Target, the large ribosomal subunit protein eL31 from the TACK group of archaea (possibly one domain of it): MSESEAIPERVYVIPLRKAYYVPRKKRANKAVRIIREFVQRHLHVSEVKIGSRLNEYVWSRNCEKPPRKVKVVVRKLDEETAEVDLASE
Starting binder, an 89-residue minibinder: HLRMKVEKVVRKLENAGLGVVGSVMMDTMEFAQEAVDEGDVYEEDIETVEENKEALAAQVEDESLRQELKNVMNEMAQMLKDQLAAQNQ

Predicted starting complex, target first:
């Protein structure tokens, strides 16, 4: 009965320049918060699962210099939950 | 005014069931305007708008509406380009 269809993936680009408005030690955490709030706001979900590739990308070797933008793929899992990870390109 | 143009496209997107696309496009316009107002535009800000334009356009099947979306987002990108050029004077 259930179809074996993939959950639709939607690509967005999220600006992270505001992560640089906080002290260096907090920038990676702010970047993650910006991403989480973006998905919550636009998809109207309360839970956002951050993918491992996205988390690693934001927390790269230089955690005080997170990327200034990130291209993500977002999947809405249900009415209150979405998953976001790094887009392959 | 760019905001009015963007709002008209957002309404069409909402009517087509693409409210998330419209919400992200509005957010992108506000991001671009804020960067211009701060006088602190980076090339990465332009890339954010241009890459988001392509990612959002890919979600719009109607050719006319897709072109309208691209047109207004091209104006967002041009606004940033003009500001960046002024910063380099």

The site on eL31 combines a greasy strip with a strongly basic surround. Target strand residues Val11, Tyr12, Val13 and Pro15 supply most of the nonpolar surface, helped by Phe38 on a helix. Around them sit the positive charges of Arg10, Arg17, Lys18, Arg41, Arg68 and Lys69, with Tyr21 and His42 adding polar partners.

The binder meets this site with helix 2, helix 3 and the loop between them. On helix 2, Val20 and Val24 cover Tyr12, Ser23 and Asp27 reach His42 and Arg41, and Phe31 lies against Pro15 and Arg17. Further along, Glu34 pairs with Lys18 and Glu38 with Arg17. In the loop, Asp40 holds Arg17 and Tyr42 rests on Arg68. On helix 3, acids face Arg17, Arg68 and Lys69, while Thr48, Asn52, Ala55, Leu56 and Gln59 run along the target strands.

The structures and the binding outcomes described here are all computed; nothing has been measured in a laboratory. Each step starts from the best design so far, called the reference.

### Step 1

With Asp27→Glu, Phe31→Tyr, Asn52→Phe and Ala55→Val together, the binder is expected to bind far less tightly. The reference stays as it is. In it, Asp27 on helix 2 forms a salt bridge with target Arg41 and a hydrogen bond to His42, and Phe31 packs against Pro15 and Arg17. On helix 3, the Asn52 side chain hydrogen-bonds to the backbone of Val13, and Ala55 touches Val11. The model gives no reliable placement for the variant, so its new contacts are unknown. One likely factor is Phe52, whose side chain cannot make the hydrogen bond that Asn52 makes, but four mutations arrive together and none can be singled out.

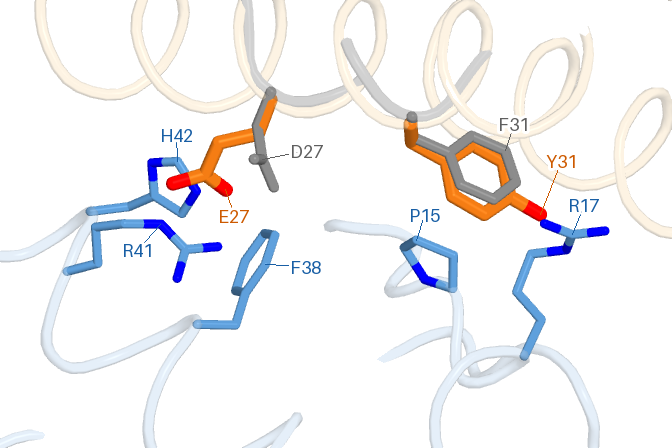
Asp27→Glu and Phe31→Tyr near target Pro15, Arg17, Phe38, Arg41 and His42, with the variant laid onto the earlier pose; old side chains are gray, new ones orange and target residues blue. These views use one predicted model apiece and draw its polar contacts as dashes; the description keeps to bonds found in a majority of the models.

### Step 2

The Ala35→Val change seems to help, according to the prediction, and Val35 is carried forward into the new reference. Residue 35 is on helix 2, between the acids Glu34 and Glu38. Alanine there makes only marginal contact with target Arg17, whereas valine rests against it. The larger nonpolar side chain probably covers more of the arginine. As the only mutation in this step, it accounts for the whole predicted gain, at least with Phe31 as its neighbor.

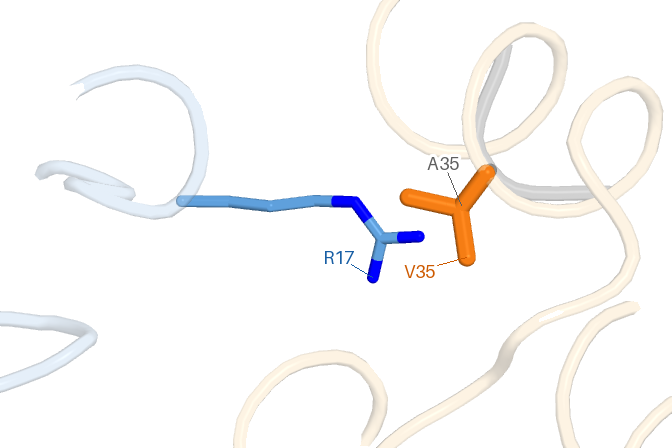
Ala35→Val beside target Arg17.

### Step 3

Status of Ser23→Leu, Val35→Asp, Asp45→Trp and Leu56→Met: predicted affinity strongly diminished versus the reference, which is kept. Before the change, Ser23 on helix 2 hydrogen-bonds to target His42, and Val35 lies on Arg17. On helix 3, Asp45 forms a salt bridge with Arg17 and Leu56 packs on Tyr12. The variant's pose is too uncertain to show what replaces these contacts. Tryptophan has no negative charge to offer Arg17, which may contribute, though the step cannot separate position 45 from the other three.

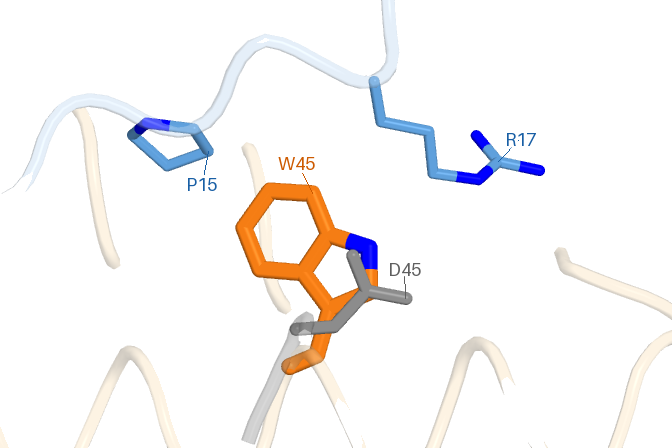
Asp45→Trp near target Pro15 and Arg17.

### Step 4

With Ser23→Asn, Glu47→Pro and Gln59→Asn, the binder is expected to bind much less tightly, so the reference does not change. Ser23 again starts with its hydrogen bond to target His42. Glu47, on helix 3, packs on Lys69 and forms a salt bridge with it, and Gln59, further along the same helix, packs on Arg10. No trustworthy pose emerges for the variant. Proline cannot replace the charge of Glu47 opposite a lysine, a plausible part of the loss, but the three mutations remain entangled.

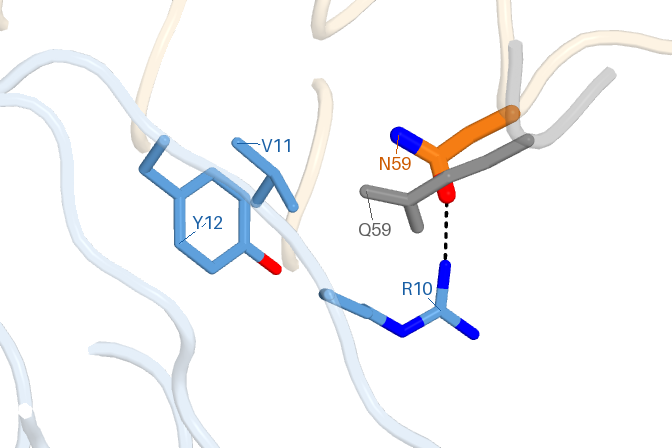
Gln59→Asn near target Arg10, Val11 and Tyr12.

### Step 5

The combined Ser23→His, Glu51→Tyr and Ala55→Asn change seems to hurt badly in the prediction, and the reference stands. Ser23 loses its place beside target His42 to a bulkier ring. On helix 3, Glu51 had formed a salt bridge with Lys69, and Ala55 had packed on Val11. The new arrangement cannot be modelled with confidence. Tyrosine lacks the carboxylate that pairs with Lys69, and asparagine puts a polar group where a small nonpolar one met a valine; either could matter, and neither is tested alone.

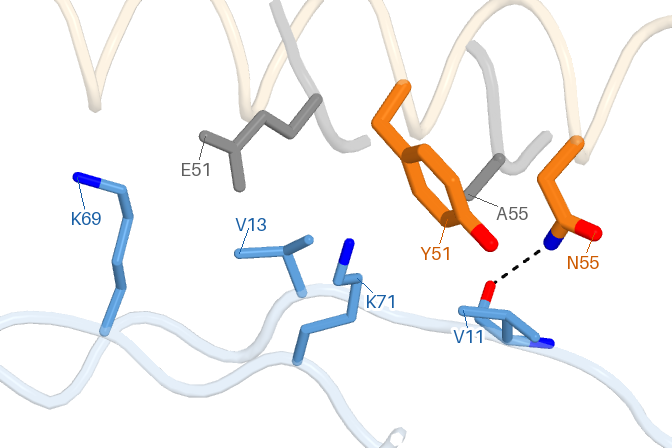
Glu51→Tyr and Ala55→Asn near target Val11, Val13, Lys69 and Lys71.

### Step 6

Status of Phe31→Met, Val35→Ala and Glu43→Gln: predicted affinity improved over the reference, so all three are carried forward. On helix 2, Met31 keeps the packing of Phe31 on target Pro15 and Arg17, while Ala35 returns to marginal contact with Arg17. Residue 43, at the start of helix 3, has no steady target contact either way. Nearby, Glu44 now packs on Lys69 and Asp45 packs on Arg17. Methionine is nonpolar and flexible, which may suit this mixed surface, but the gain belongs to the set. Valine at 35 is evidently not essential once its surroundings change.

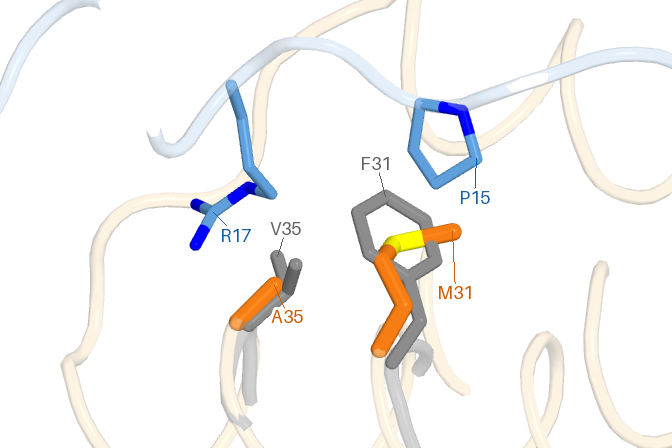
Phe31→Met and Val35→Ala near target Pro15 and Arg17.

### Step 7

With Glu34→Asp, Asp40→Gly, Asp45→Arg and Ala55→Val, the binder is expected to bind far less tightly, and the reference is retained. Glu34 on helix 2 starts with a salt bridge to target Lys18. Asp40 in the loop holds Arg17 through a salt bridge and a backbone hydrogen bond, and Asp45 on helix 3 pairs with the same arginine. Ala55 packs on Val11. The model does not settle on a dependable pose. Arginine at 45 would set positive charge against Arg17, a likely handicap, though its share of the loss is unknown.

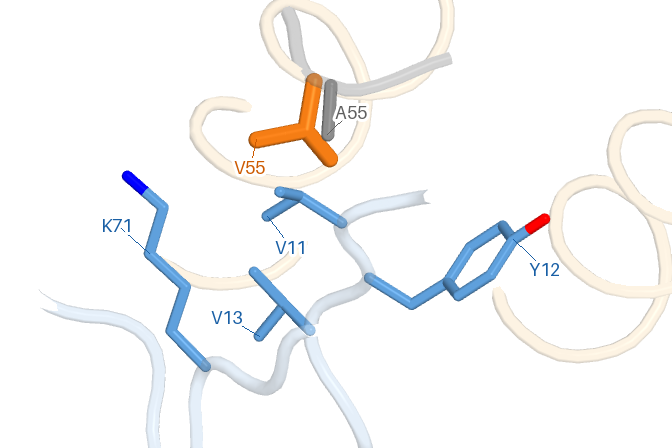
Ala55→Val near target Val11, Tyr12, Val13 and Lys71.

### Step 8

The Ala35→Met change seems to hurt, with a large predicted loss, and Ala35 remains in the reference. Met35 does pack on target Arg17, which Ala35 hardly reaches. Elsewhere, Glu44 gains a salt bridge with Arg68, and the Gln59 side chain gains a hydrogen bond to the backbone of Val11. Against that, Met31 no longer packs on Arg17, Tyr42 loses its hydrogen bond to Arg68, and Glu44 leaves Lys69. The long side chain may crowd out Met31 at Arg17, yet this mix of gains and losses does not fully explain so large a drop.

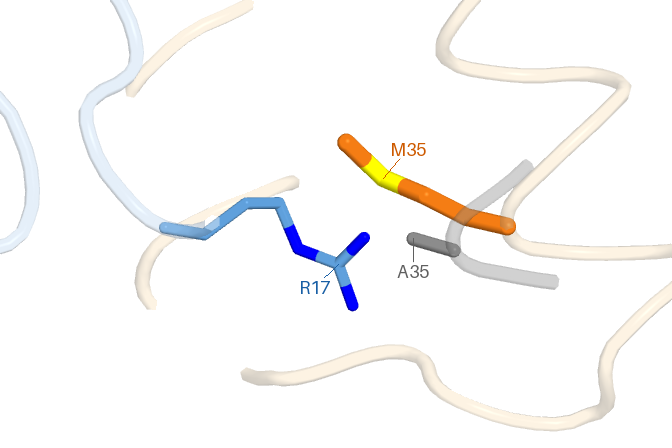
Ala35→Met beside target Arg17.

### Step 9

Status of Val24→Leu, Glu38→Leu, Tyr42→Arg and Glu47→Arg: predicted affinity much diminished versus the reference, which carries on. Val24 on helix 2 packs on target Tyr12, Phe38 and His42. Glu38, on the same helix, forms a salt bridge with Arg17 and a hydrogen bond to Tyr21. Tyr42 in the loop contacts Arg68, and Glu47 on helix 3 pairs with Lys69. The variant yields no firm pose. Two new arginines would face a basic part of the target, so charge repulsion is a reasonable suspicion, but the blame cannot be divided.

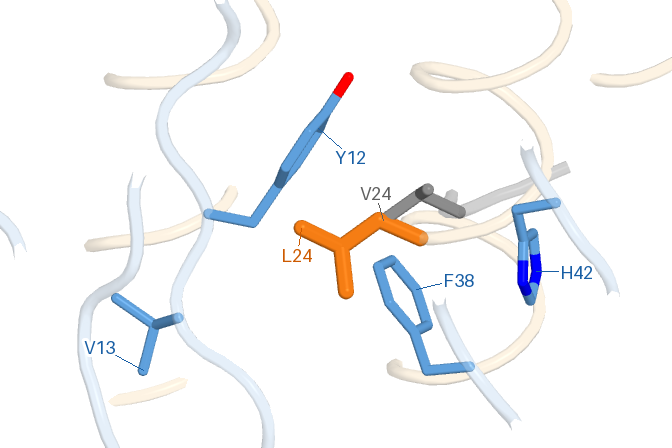
Val24→Leu near target Tyr12, Val13, Phe38 and His42.

### Step 10

With Asn74→Ser, the binder is expected to bind just as tightly, and the reference keeps Asn74. This residue is on helix 4, away from the interface, and neither side chain has a steady target contact. Exchanging one small polar residue for another at such a distance would not be expected to matter much.

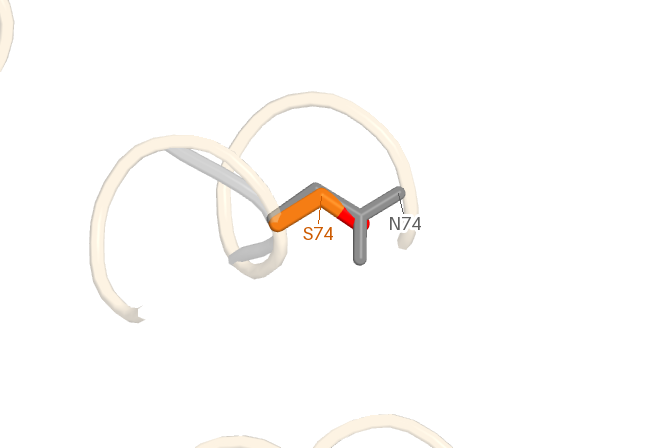
Asn74→Ser on helix 4, with no target residue close enough to be drawn.

### Step 11

The Glu38→Asp change seems to do almost nothing to predicted binding, and Glu38 stays in the reference. On helix 2, Glu38 forms a salt bridge with target Arg17 and a hydrogen bond to Tyr21. Asp38 has the same charge on a shorter side chain and now only grazes both residues. The lost contacts might suggest a penalty, but none is predicted. Perhaps Asp40 and Asp45, which also pair with Arg17, make up for it.

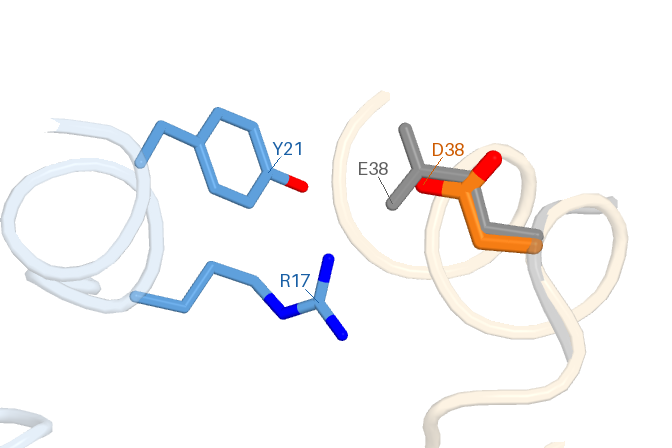
Glu38→Asp near target Arg17 and Tyr21.

### Step 12

Status of Ser23→Leu, Val24→Tyr and Asp40→Gln: predicted affinity greatly diminished versus the reference, which is unchanged. This time the model shows the new contacts. Leu23 still packs on target His42 but loses the hydrogen bond made by Ser23. Tyr24 keeps company with Tyr12, Phe38 and His42, as Val24 did, while neighboring Val20 comes off Tyr12. In the loop, Gln40 keeps the backbone hydrogen bond to Arg17 but not the salt bridge, since glutamine is uncharged. Those losses fit a weaker interface, without showing which mutation costs most.

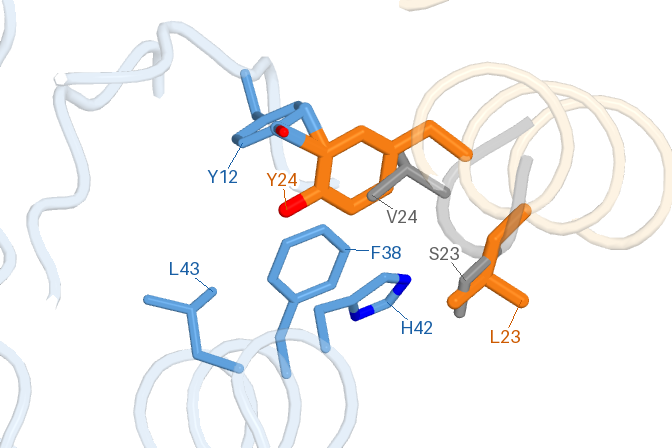
Val24→Tyr and Ser23→Leu near target Tyr12, Phe38, His42 and Leu43.

### Step 13

With Val24→Ala, the binder is expected to bind far less tightly, and Val24 stays in the reference. Val24 sits on helix 2 against target Tyr12, Phe38 and His42; Ala24 reaches only Tyr12. Gln59 picks up a hydrogen bond to Arg10, which does not rescue the prediction. The smaller side chain probably leaves nonpolar surface uncovered. Because this mutation is made alone, the loss can be assigned to position 24.

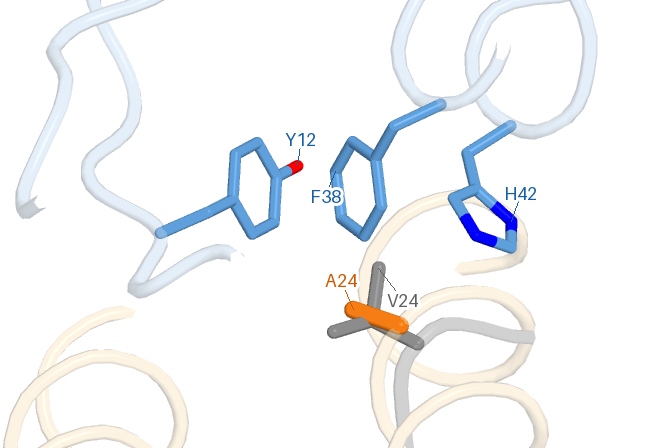
Val24→Ala near target Tyr12, Phe38 and His42.

### Step 14

The combined Met31→Trp, Gln33→Arg and Ala55→Ile change seems to hurt severely in the prediction, leaving the reference in place. On helix 2, Trp31 keeps the contact with target Pro15 but not the one with Arg17. Residue 33 has no steady target contact before or after. On helix 3, Ile55 still packs on Val11, as Ala55 did. Asp27 also loses its hydrogen bond to His42, and Asp45 its packing on Arg17. The bulk of tryptophan may disturb the fit around Arg17, though Ile55 could equally be involved.

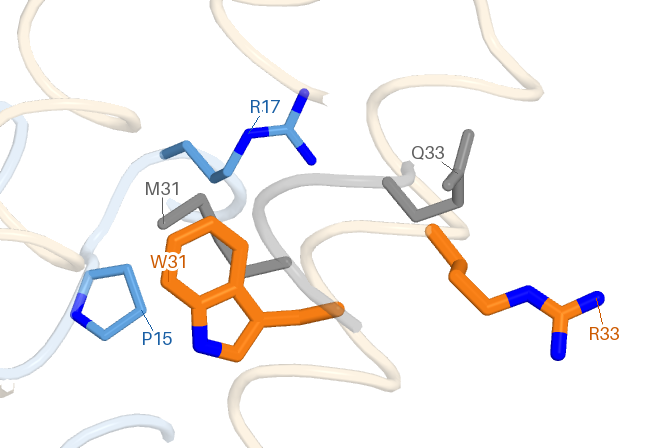
Met31→Trp and Gln33→Arg near target Pro15 and Arg17.

### Step 15

Status of Leu18→Asp, Thr48→Val, Glu63→Pro and Leu80→Ala: predicted affinity improved over the reference, and all four are carried forward. Only residue 48, on helix 3, touches the target. Thr48 packs on Val13 and Pro15, and Val48 adds Lys69. The Gln59 side chain also gains a hydrogen bond to the backbone of Val11. Valine is more nonpolar than threonine, which plausibly suits Val13 and Pro15. Residues 18, in a loop, and 63 and 80, on helix 4, have no steady target contact, so any effect they have would be indirect and cannot be excluded.

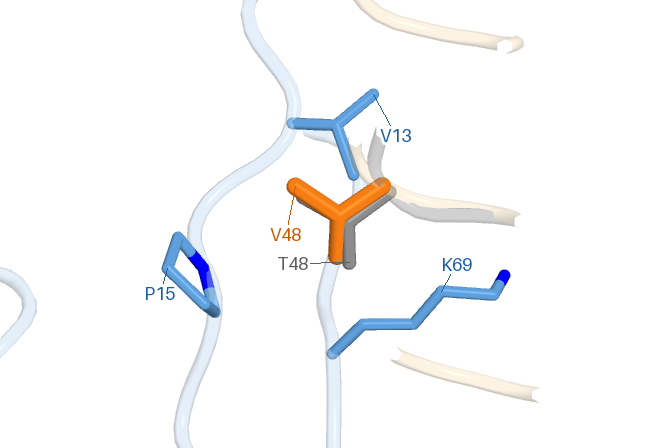
Thr48→Val near target Val13, Pro15 and Lys69.

### Step 16

With Val24→Phe, Val48→Phe, Asn52→Leu and Gln59→Leu, the binder is expected to bind far less tightly, and the reference is kept. Val24 packs on target Tyr12, Phe38 and His42, and Val48 on Val13, Pro15 and Lys69. Asn52 and Gln59 use their side chains to hydrogen-bond to the backbone of Val13 and Val11. The variant has no dependable pose. Leucine cannot make either of those hydrogen bonds, which probably contributes, but the two phenylalanines may matter as well.

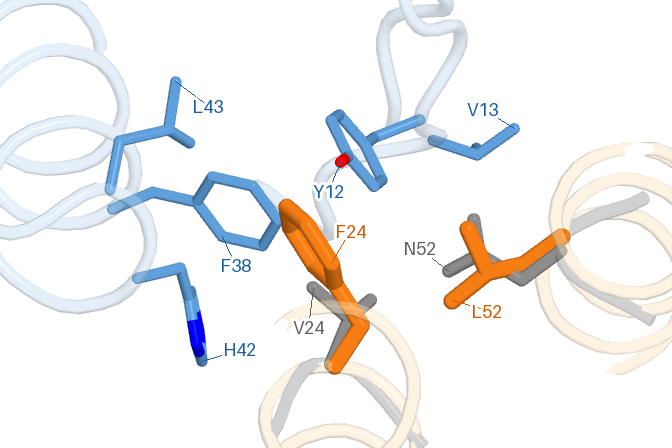
Val24→Phe and Asn52→Leu near target Tyr12, Val13, Phe38, His42 and Leu43, with the variant laid onto the earlier pose.

### Where the design ends

The best design is the one from step 15, predicted to bind far better than the start. It differs from the start by Leu18→Asp, Phe31→Met, Glu43→Gln, Thr48→Val, Glu63→Pro and Leu80→Ala; position 35 is alanine again.

Final binder: HLRMKVEKVVRKLENAGDGVVGSVMMDTMEMAQEAVDEGDVYQEDIEVVEENKEALAAQVEDPSLRQELKNVMNEMAQMAKDQLAAQNQ

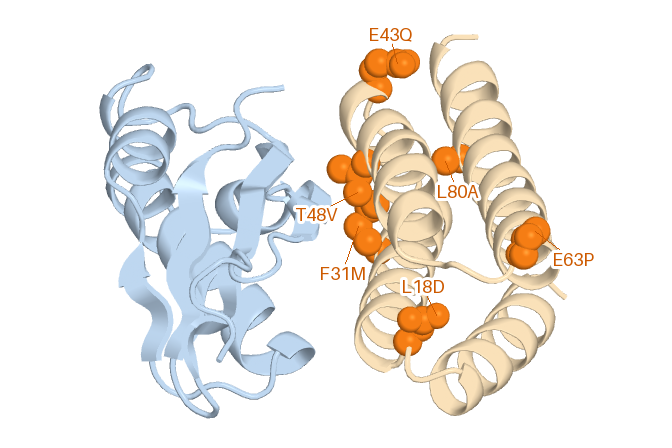
The whole final complex, with the target pale blue, the binder pale orange and the side chains that differ from the start shown as orange spheres.

### What this target wants from a binder

The predictions favor a compact nonpolar core bordered by acids. Position 24 is the clearest case: valine covers Tyr12, Phe38 and His42, and alanine alone costs a great deal. Leucine, tyrosine and phenylalanine also appear there only in losing sets, so their own effects remain open. Position 48 appears to suit valine against Val13 and Pro15, and position 31 methionine against Pro15 and Arg17, though both arrive in groups. At position 35, small side chains are favored: valine helps beside Phe31, alanine serves beside Met31, and methionine alone is harmful there. Ala55 is best left alone for now, since every set that replaces it loses.

Around that core, the basic target residues call for negative charge: Asp27 for Arg41, Glu34 for Lys18, Asp40 and Asp45 for Arg17, and Glu47 and Glu51 for Lys69. Sets that remove or reverse these charges do badly, although no single one is isolated. Position 38 is more forgiving, as aspartate does about as well as glutamate. Ser23, Asn52 and Gln59 supply hydrogen bonds beside the core, and sets that replace them also lose.

The things to avoid, on this evidence, are trimming Val24, lengthening residue 35 beside Met31 and, more tentatively, placing arginine opposite the basic patch or large side chains along the strands.